# Fitting a nanobody to tRNA 2-thiouridine synthesizing protein B

A surface that mixes acidic and nonpolar side chains poses a chemical problem: a binder must cover the greasy parts without stranding charges away from water or a polar partner. The site considered here, on tRNA 2-thiouridine synthesizing protein B from Paraferrimonas haliotis, is such a surface. All structures and binding outcomes below are computed, and none comes from an experiment.

Target sequence: MILHRINTAHTESNGLDVCLTYLNDNDTLVLAQNAVVCACMPSLKQRLSGLSVKIMSDDLTARGLQHKLTIDAELIDDSQFVELCASHNKVITW

Starting nanobody: QVQLQESGGGLVQAGGSLRLSCAASGNTIGNYFMGWYRQAPGKEREFVAAINRSGNTYYADSVKGRFTISRDNAKNTVYLQMNSLKPEDTAVYYCASLTNGYWGQGTQVTVSS

This is the structural model for those sequences.
């Protein structure tokens, strides 16, 4: 079980694209920093649907995006991120 | 880029204490979510402790009350104080920037009965 963290928007790097290539059924995807924009892009909705996606709540609020989500994903805080780190064997940042 | 170097590992008797250090170079770590992981022989790497930007700390259940993570921003260093050590704490301990995905080389901790 791998925890995947993305910090960059889809328009800034290939990080999400590469991550989705390696993502396994039991893995979790965390969108953080600028990557929270990916959860607001209709063009990415299909690719993200059905995945275990979490969004850092503070990063979403800091960008004014809390009302623009195009996917159903759990918003998490730092404590919940630590819980994910503890429950996964490896953390990769893309 | 951040480079992380662990130190302070060694051999200690059960019930003893060790303090691990993780010195960072390249960038300051005060803005990062920093953590400690460990890996025992034949086992998967497991979470030990973390400290966020605001100084809030988090611990695995197996180490709560015995281990303390802290950070000294002036020295650009994260610490893991390990008390009441048990043989099951024997592992290679890794420092990590959980924000950036950088990992140290690891330091061996061996706890003898």
């Amino acid at each position: 079980m791998i925890l995947h963290r993305i910090n960059t928007a889809h328009t800034e790097s290939n990080g999400l694209d590469v991550c989705l290539t390696y993502l396994n059924d039991n893995d979790t995807l965390v969108l953080a920093q600028n990557a929270v924009v990916c959860a607001c892009m209709p063009s990415l909705k299909q690719r993200l649907s059905g995945l275990s996606v979490k969004i850092m709540s503070d990063d979403l609020t800091a960008r004014g995006l809390q009302h623009k989500l195009t996917i159903d994903a759990e918003l998490i805080d730092d404590s919940q991120f630590v819980e994910l780190c503890a429950s996964h064997n490896k953390v990769i940042t893309w | 880029q951040v480079q992380l170097q662990e130190s302070g590992g060694g051999l200690v008797q059960a019930g003893g204490s060790l303090r691990l250090s993780c010195a960072a170079s390249g960038n300051t770590i005060g803005n990062y979510f920093m953590g400690w992981y460990r890996q025992a022989p034949g086992k998967e790497r497991e979470f030990v402790a973390a400290i966020n930007r605001s100084g809030n700390t988090y611990y695995a259940d197996s180490v709560k009350g015995r281990f303390t993570i802290s950070r000294d921003n002036a020295k650009n260093t994260v610490y893991l104080q390990m008390n009441s050590l048990k043989p099951e704490d024997t592992a290679v301990y890794y420092c990590a920037s959980l924000t950036n995905g950088y990992w140290g080389q690891g330091t061996q901790v061996t706890v003898s009965s």

Numbering is sequential along each chain, not an antibody scheme. Each trial makes substitutions in the reference, meaning the best binder so far, and is compared with it.

## Trial 1

L98->A and G101->D alter CDR3, the third binding loop. The starting nanobody has no reliable placement on the target, so neither old residue has known contacts. The pair is expected to hurt and is dropped. The variant also lacks a dependable pose, leaving the cause unclear.

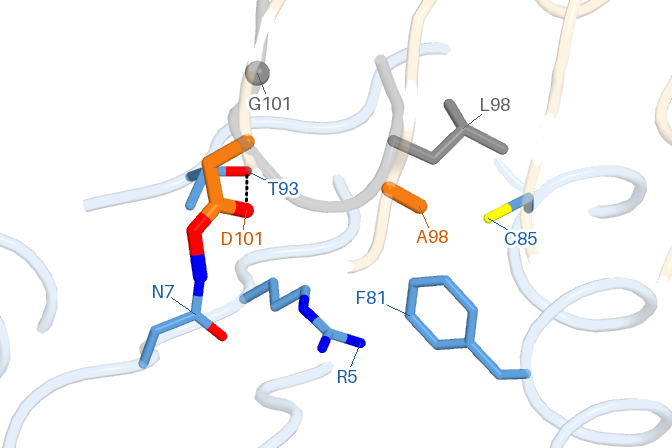
L98->A and G101->D near target R5, F81, C85 and T93, with old side chains gray, new ones orange and target residues blue. These views use one predicted model apiece and draw its polar contacts as dashes; some don't hold up in repeat predictions, and the text doesn't count them.

## Trial 2

G101->R puts a long, positive side chain on the same glycine, whose contacts are unknown. Predicted affinity falls, and the reference stays. No trustworthy pose emerges to explain why.

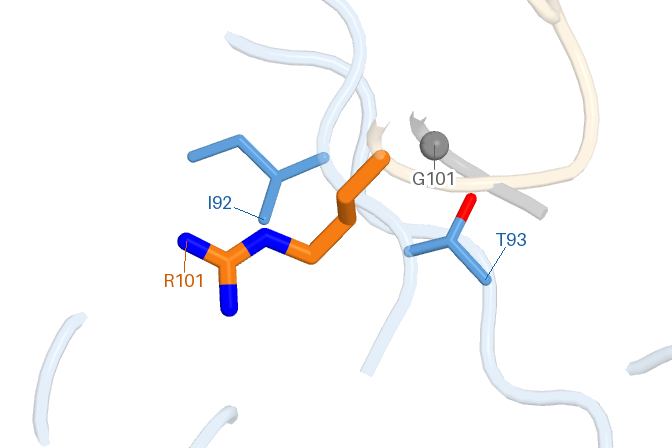
G101->R with target I92 and T93.

## Trial 3

N56->S shortens a polar CDR2 residue with no established partner. Predicted binding is essentially unchanged. The placement remains uncertain, and the substitution is not kept.

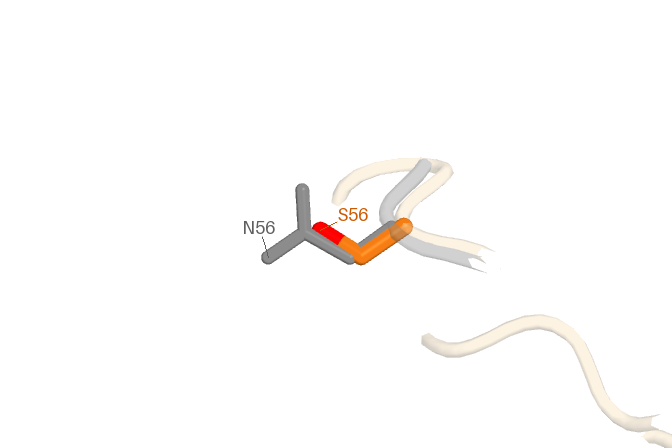
N56->S, with no target residue close enough to draw.

## Trial 4

F33->Y in CDR1, Y58->T in CDR2 and L98->K in CDR3 replace three residues without assignable contacts. Together they are predicted to diminish binding and are discarded. With the pose still unresolved, none can be singled out.

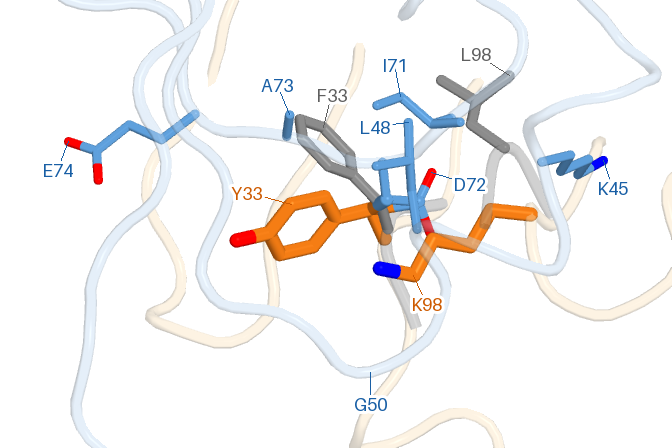
L98->K and F33->Y near target K45, L48, I71 and E74, with the old binder laid onto the new pose.

## Trial 5

F33->K, L98->D and G101->N introduce polar groups, again where the old contacts are unknown. The combination is expected to hurt, so the start remains the reference. Losing two hydrophobic side chains could matter, but there is no reliable structure to support this.

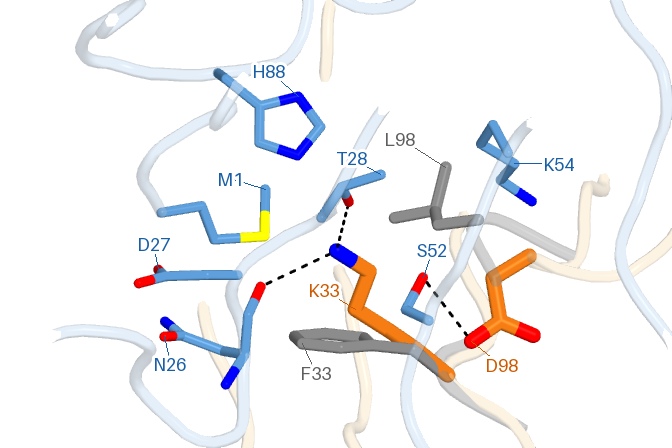
F33->K and L98->D near target D27, K54 and H88, with the old binder laid onto the new pose.

## Trial 6

F33->A removes an aromatic ring with no defined partner. Predicted affinity rises, and this variant becomes the reference. A credible pose now appears, with A33 just grazing target V82. Since alanine contributes so little contact, the likely benefit is removing a ring that obstructed the fit.

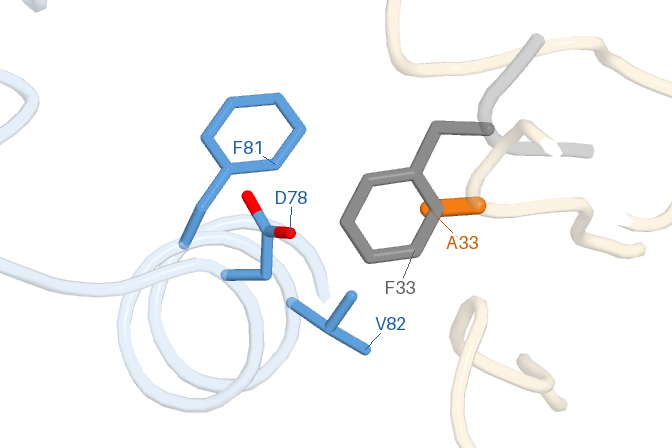
F33->A with target D78, F81 and V82.

## Trial 7

A50->T enlarges a CDR2 residue that lightly touches target V82. This is predicted to diminish binding sharply, and alanine stays. The pose becomes unreliable, perhaps because threonine's branched, partly polar side chain does not fit against the valine.

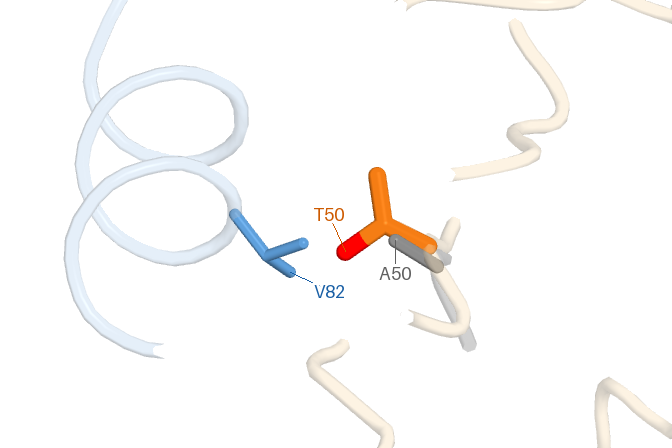
A50->T with target V82.

## Trial 8

Y58->S replaces a tyrosine that hydrogen-bonds to target S79 and rests against target V82 and E83. Predicted affinity holds about level, and the reference is retained.

Serine still contacts both V82 and E83 but hydrogen-bonds to the backbone of target V82 instead. Binder A33, F47 and A50 gain packing on target F81, C85 and V82, respectively, while binder Y37 loses its hydrogen bond to the target C85 backbone. These gains and losses may cancel.

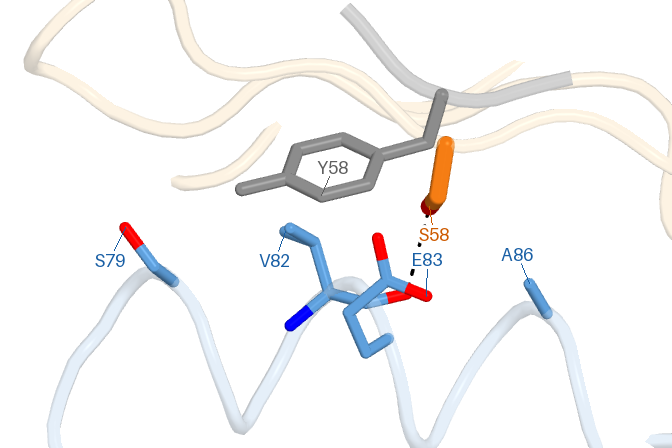
Y58->S with target S79, V82, E83 and A86.

## Trial 9

N52->D charges a CDR2 residue that hydrogen-bonds to target S79. Alongside it, N100->L and G101->I change residues that brush target T93, with N100 also near target N7. Predicted affinity falls steeply, and the set is rejected.

No dependable pose survives. Aspartate may be repelled by the acidic target helix, or the bulkier CDR3 may fit badly; this trial cannot separate the two.

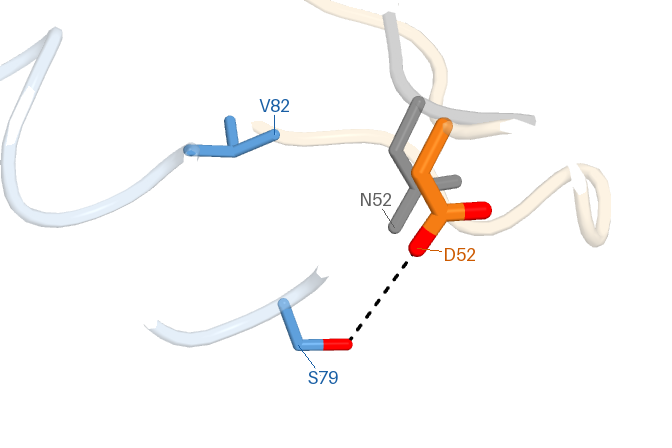
N52->D with target S79 and V82.

## Trial 10

Y58->Q, N100->H and G101->N replace the tyrosine lying against target S79, V82 and E83 and the two residues skimming target T93. The trio is expected to hurt badly and is not kept.

The placement again becomes uncertain. Every trial replacing G101 has lost ground, hinting that CDR3 needs glycine's small size or flexibility, though only trial 2 isolates that position.

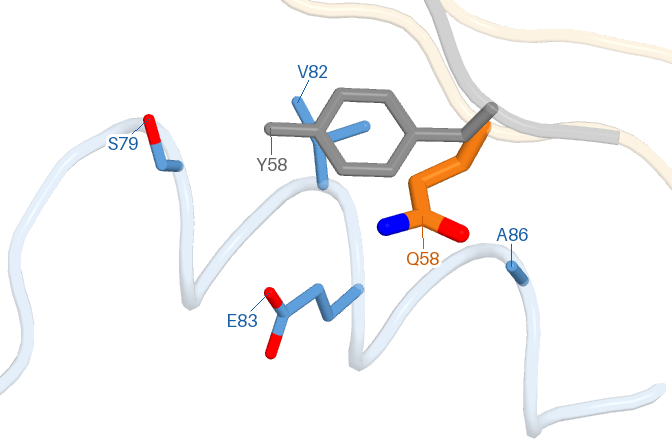
Y58->Q with target S79, V82, E83 and A86.

## Trial 11

A33->I, N52->T and N100->D come together. Beforehand, A33 grazes target V82, N52 hydrogen-bonds to target S79, and N100 lightly touches target N7 and T93. The set is predicted to boost binding greatly and becomes the reference.

I33 now packs against target D78 and F81, T52 meets target D78, and D100 remains marginal. Binder F47 and A50 settle onto target V82. Binder Y37 loses its bond to the target C85 backbone, and binder Y58 and L98 lose packing on target E83 and F81, respectively. Isoleucine plausibly fills space that alanine leaves empty without phenylalanine's broad ring, but no single substitution can take the credit.

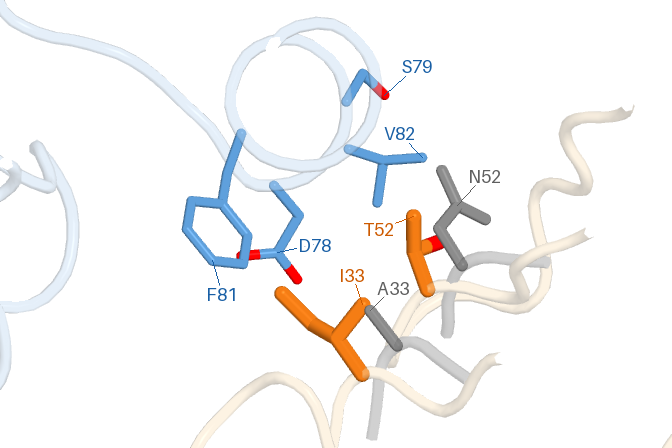
N52->T and A33->I with target D78, S79, F81 and V82.

## Trial 12

L98->I moves the branch point of a side chain lying against target C85. Predicted affinity falls a long way, so leucine stays. Isoleucine contacts target F81 instead. Because the two residues are equally large and similarly hydrophobic, shape is the likely cause.

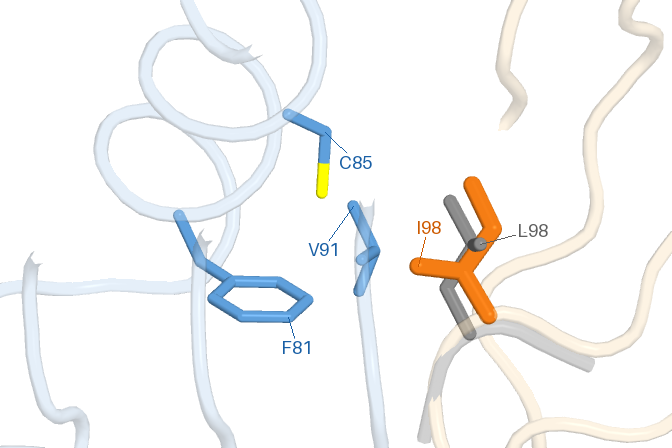
L98->I with target F81, C85 and V91.

## Trial 13

T52->N restores asparagine where threonine packs on target D78. Y58->W enlarges the ring that hydrogen-bonds to target S79 and covers target S79 and V82. The pair is expected to hurt and is dropped.

Tryptophan keeps the tyrosine's contacts, but N52 hardly reaches target D78, and binder R53 loses its salt bridge to that aspartate. A looser hold on D78 may explain the result, though either substitution could cause it.

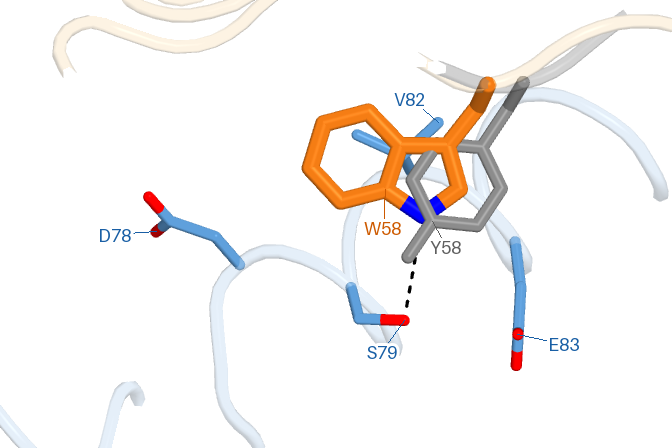
Y58->W with target D78, S79, V82 and E83.

## Trial 14

T52->H swaps the threonine against target D78 for a ring. It is predicted to diminish binding severely, and the reference stands.

Histidine keeps the packing and even adds a hydrogen bond to target D78. However, binder A50 loses its contact with target V82, which binder I33 picks up. The larger residue probably shifts the fit at a cost that one hydrogen bond cannot repay.

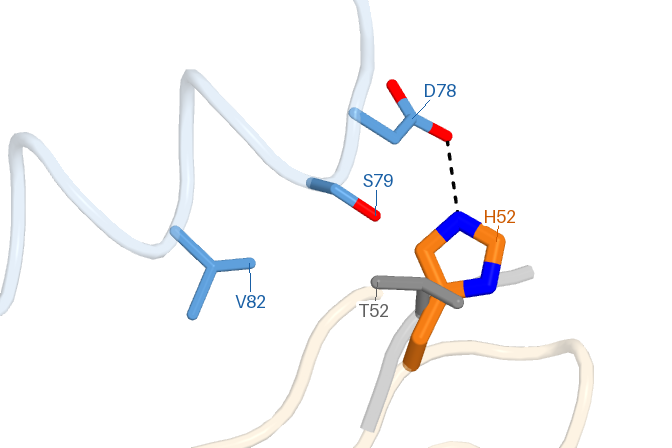
T52->H with target D78, S79 and V82.

## Trial 15

N56->S changes a residue that just reaches target S79, and T99->S trims one whose backbone hydrogen-bonds to target R5 and N7. Predicted affinity rises, and both are carried forward.

S56 has no lasting contact, S99 preserves the backbone bonds, and binder R53 gains a backbone hydrogen bond with target D78. Smaller side chains may let the loops seat better. N56->S was neutral in trial 3, but that binder lacked a reliable pose, so the credit here remains shared.

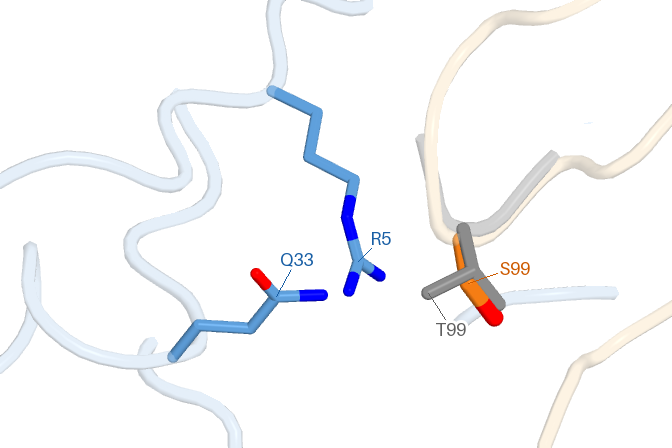
T99->S with target R5 and Q33.

## Trial 16

Y32->M replaces a CDR1 tyrosine that makes no persistent target contact. The substitution is expected to help and joins the reference. Methionine makes no persistent contact either, so the contacts do not explain the gain.

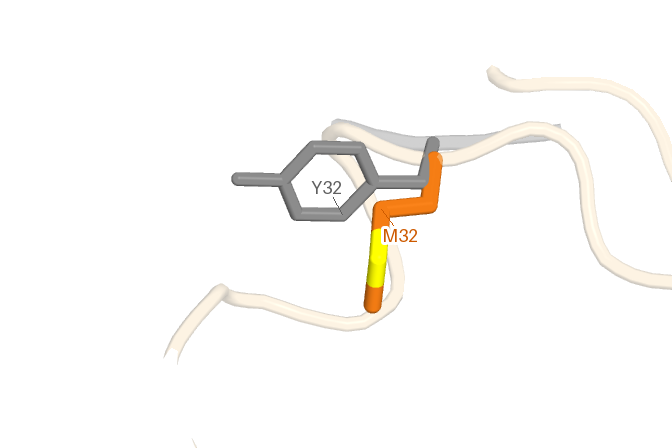
Y32->M, with no target residue close enough to draw.

## The resulting design

The best design carries Y32->M, F33->I, N52->T, N56->S, T99->S and N100->D. Its predicted binding is far stronger than the start's, and its interface is modelled with confidence.

Final sequence: QVQLQESGGGLVQAGGSLRLSCAASGNTIGNMIMGWYRQAPGKEREFVAAITRSGSTYYADSVKGRFTISRDNAKNTVYLQMNSLKPEDTAVYYCASLSDGYWGQGTQVTVSS

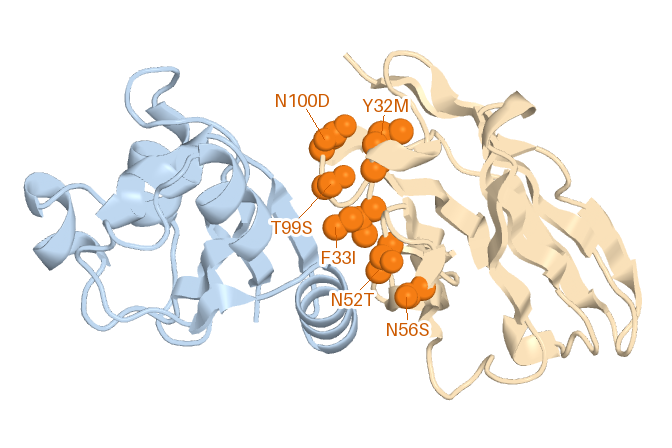
The whole final complex, with the target pale blue, the binder pale orange and side chains that differ from the start as orange spheres.

## What this target wants

The predictions favor closely fitted nonpolar side chains along the target helix spanning D78 to A86. Binder I33 covers target D78 and F81, framework F47 covers target V82 and A86, small A50 sits against target V82, and L98 meets target C85.

Polar contacts flank this packing. Target D78 is best served by compact T52 and positively charged R53 on the binder. Binder Y58 hydrogen-bonds to target S79, although serine did about as well there in an earlier background. Binder S99 engages target R5 and N7 through backbone hydrogen bonds.

On the binder, the predictions argue against phenylalanine at 33, threonine at 50, histidine at 52 and isoleucine at 98, and more tentatively against replacing G101. They favor preserving the overall fit over adding a hydrogen bond that disturbs it.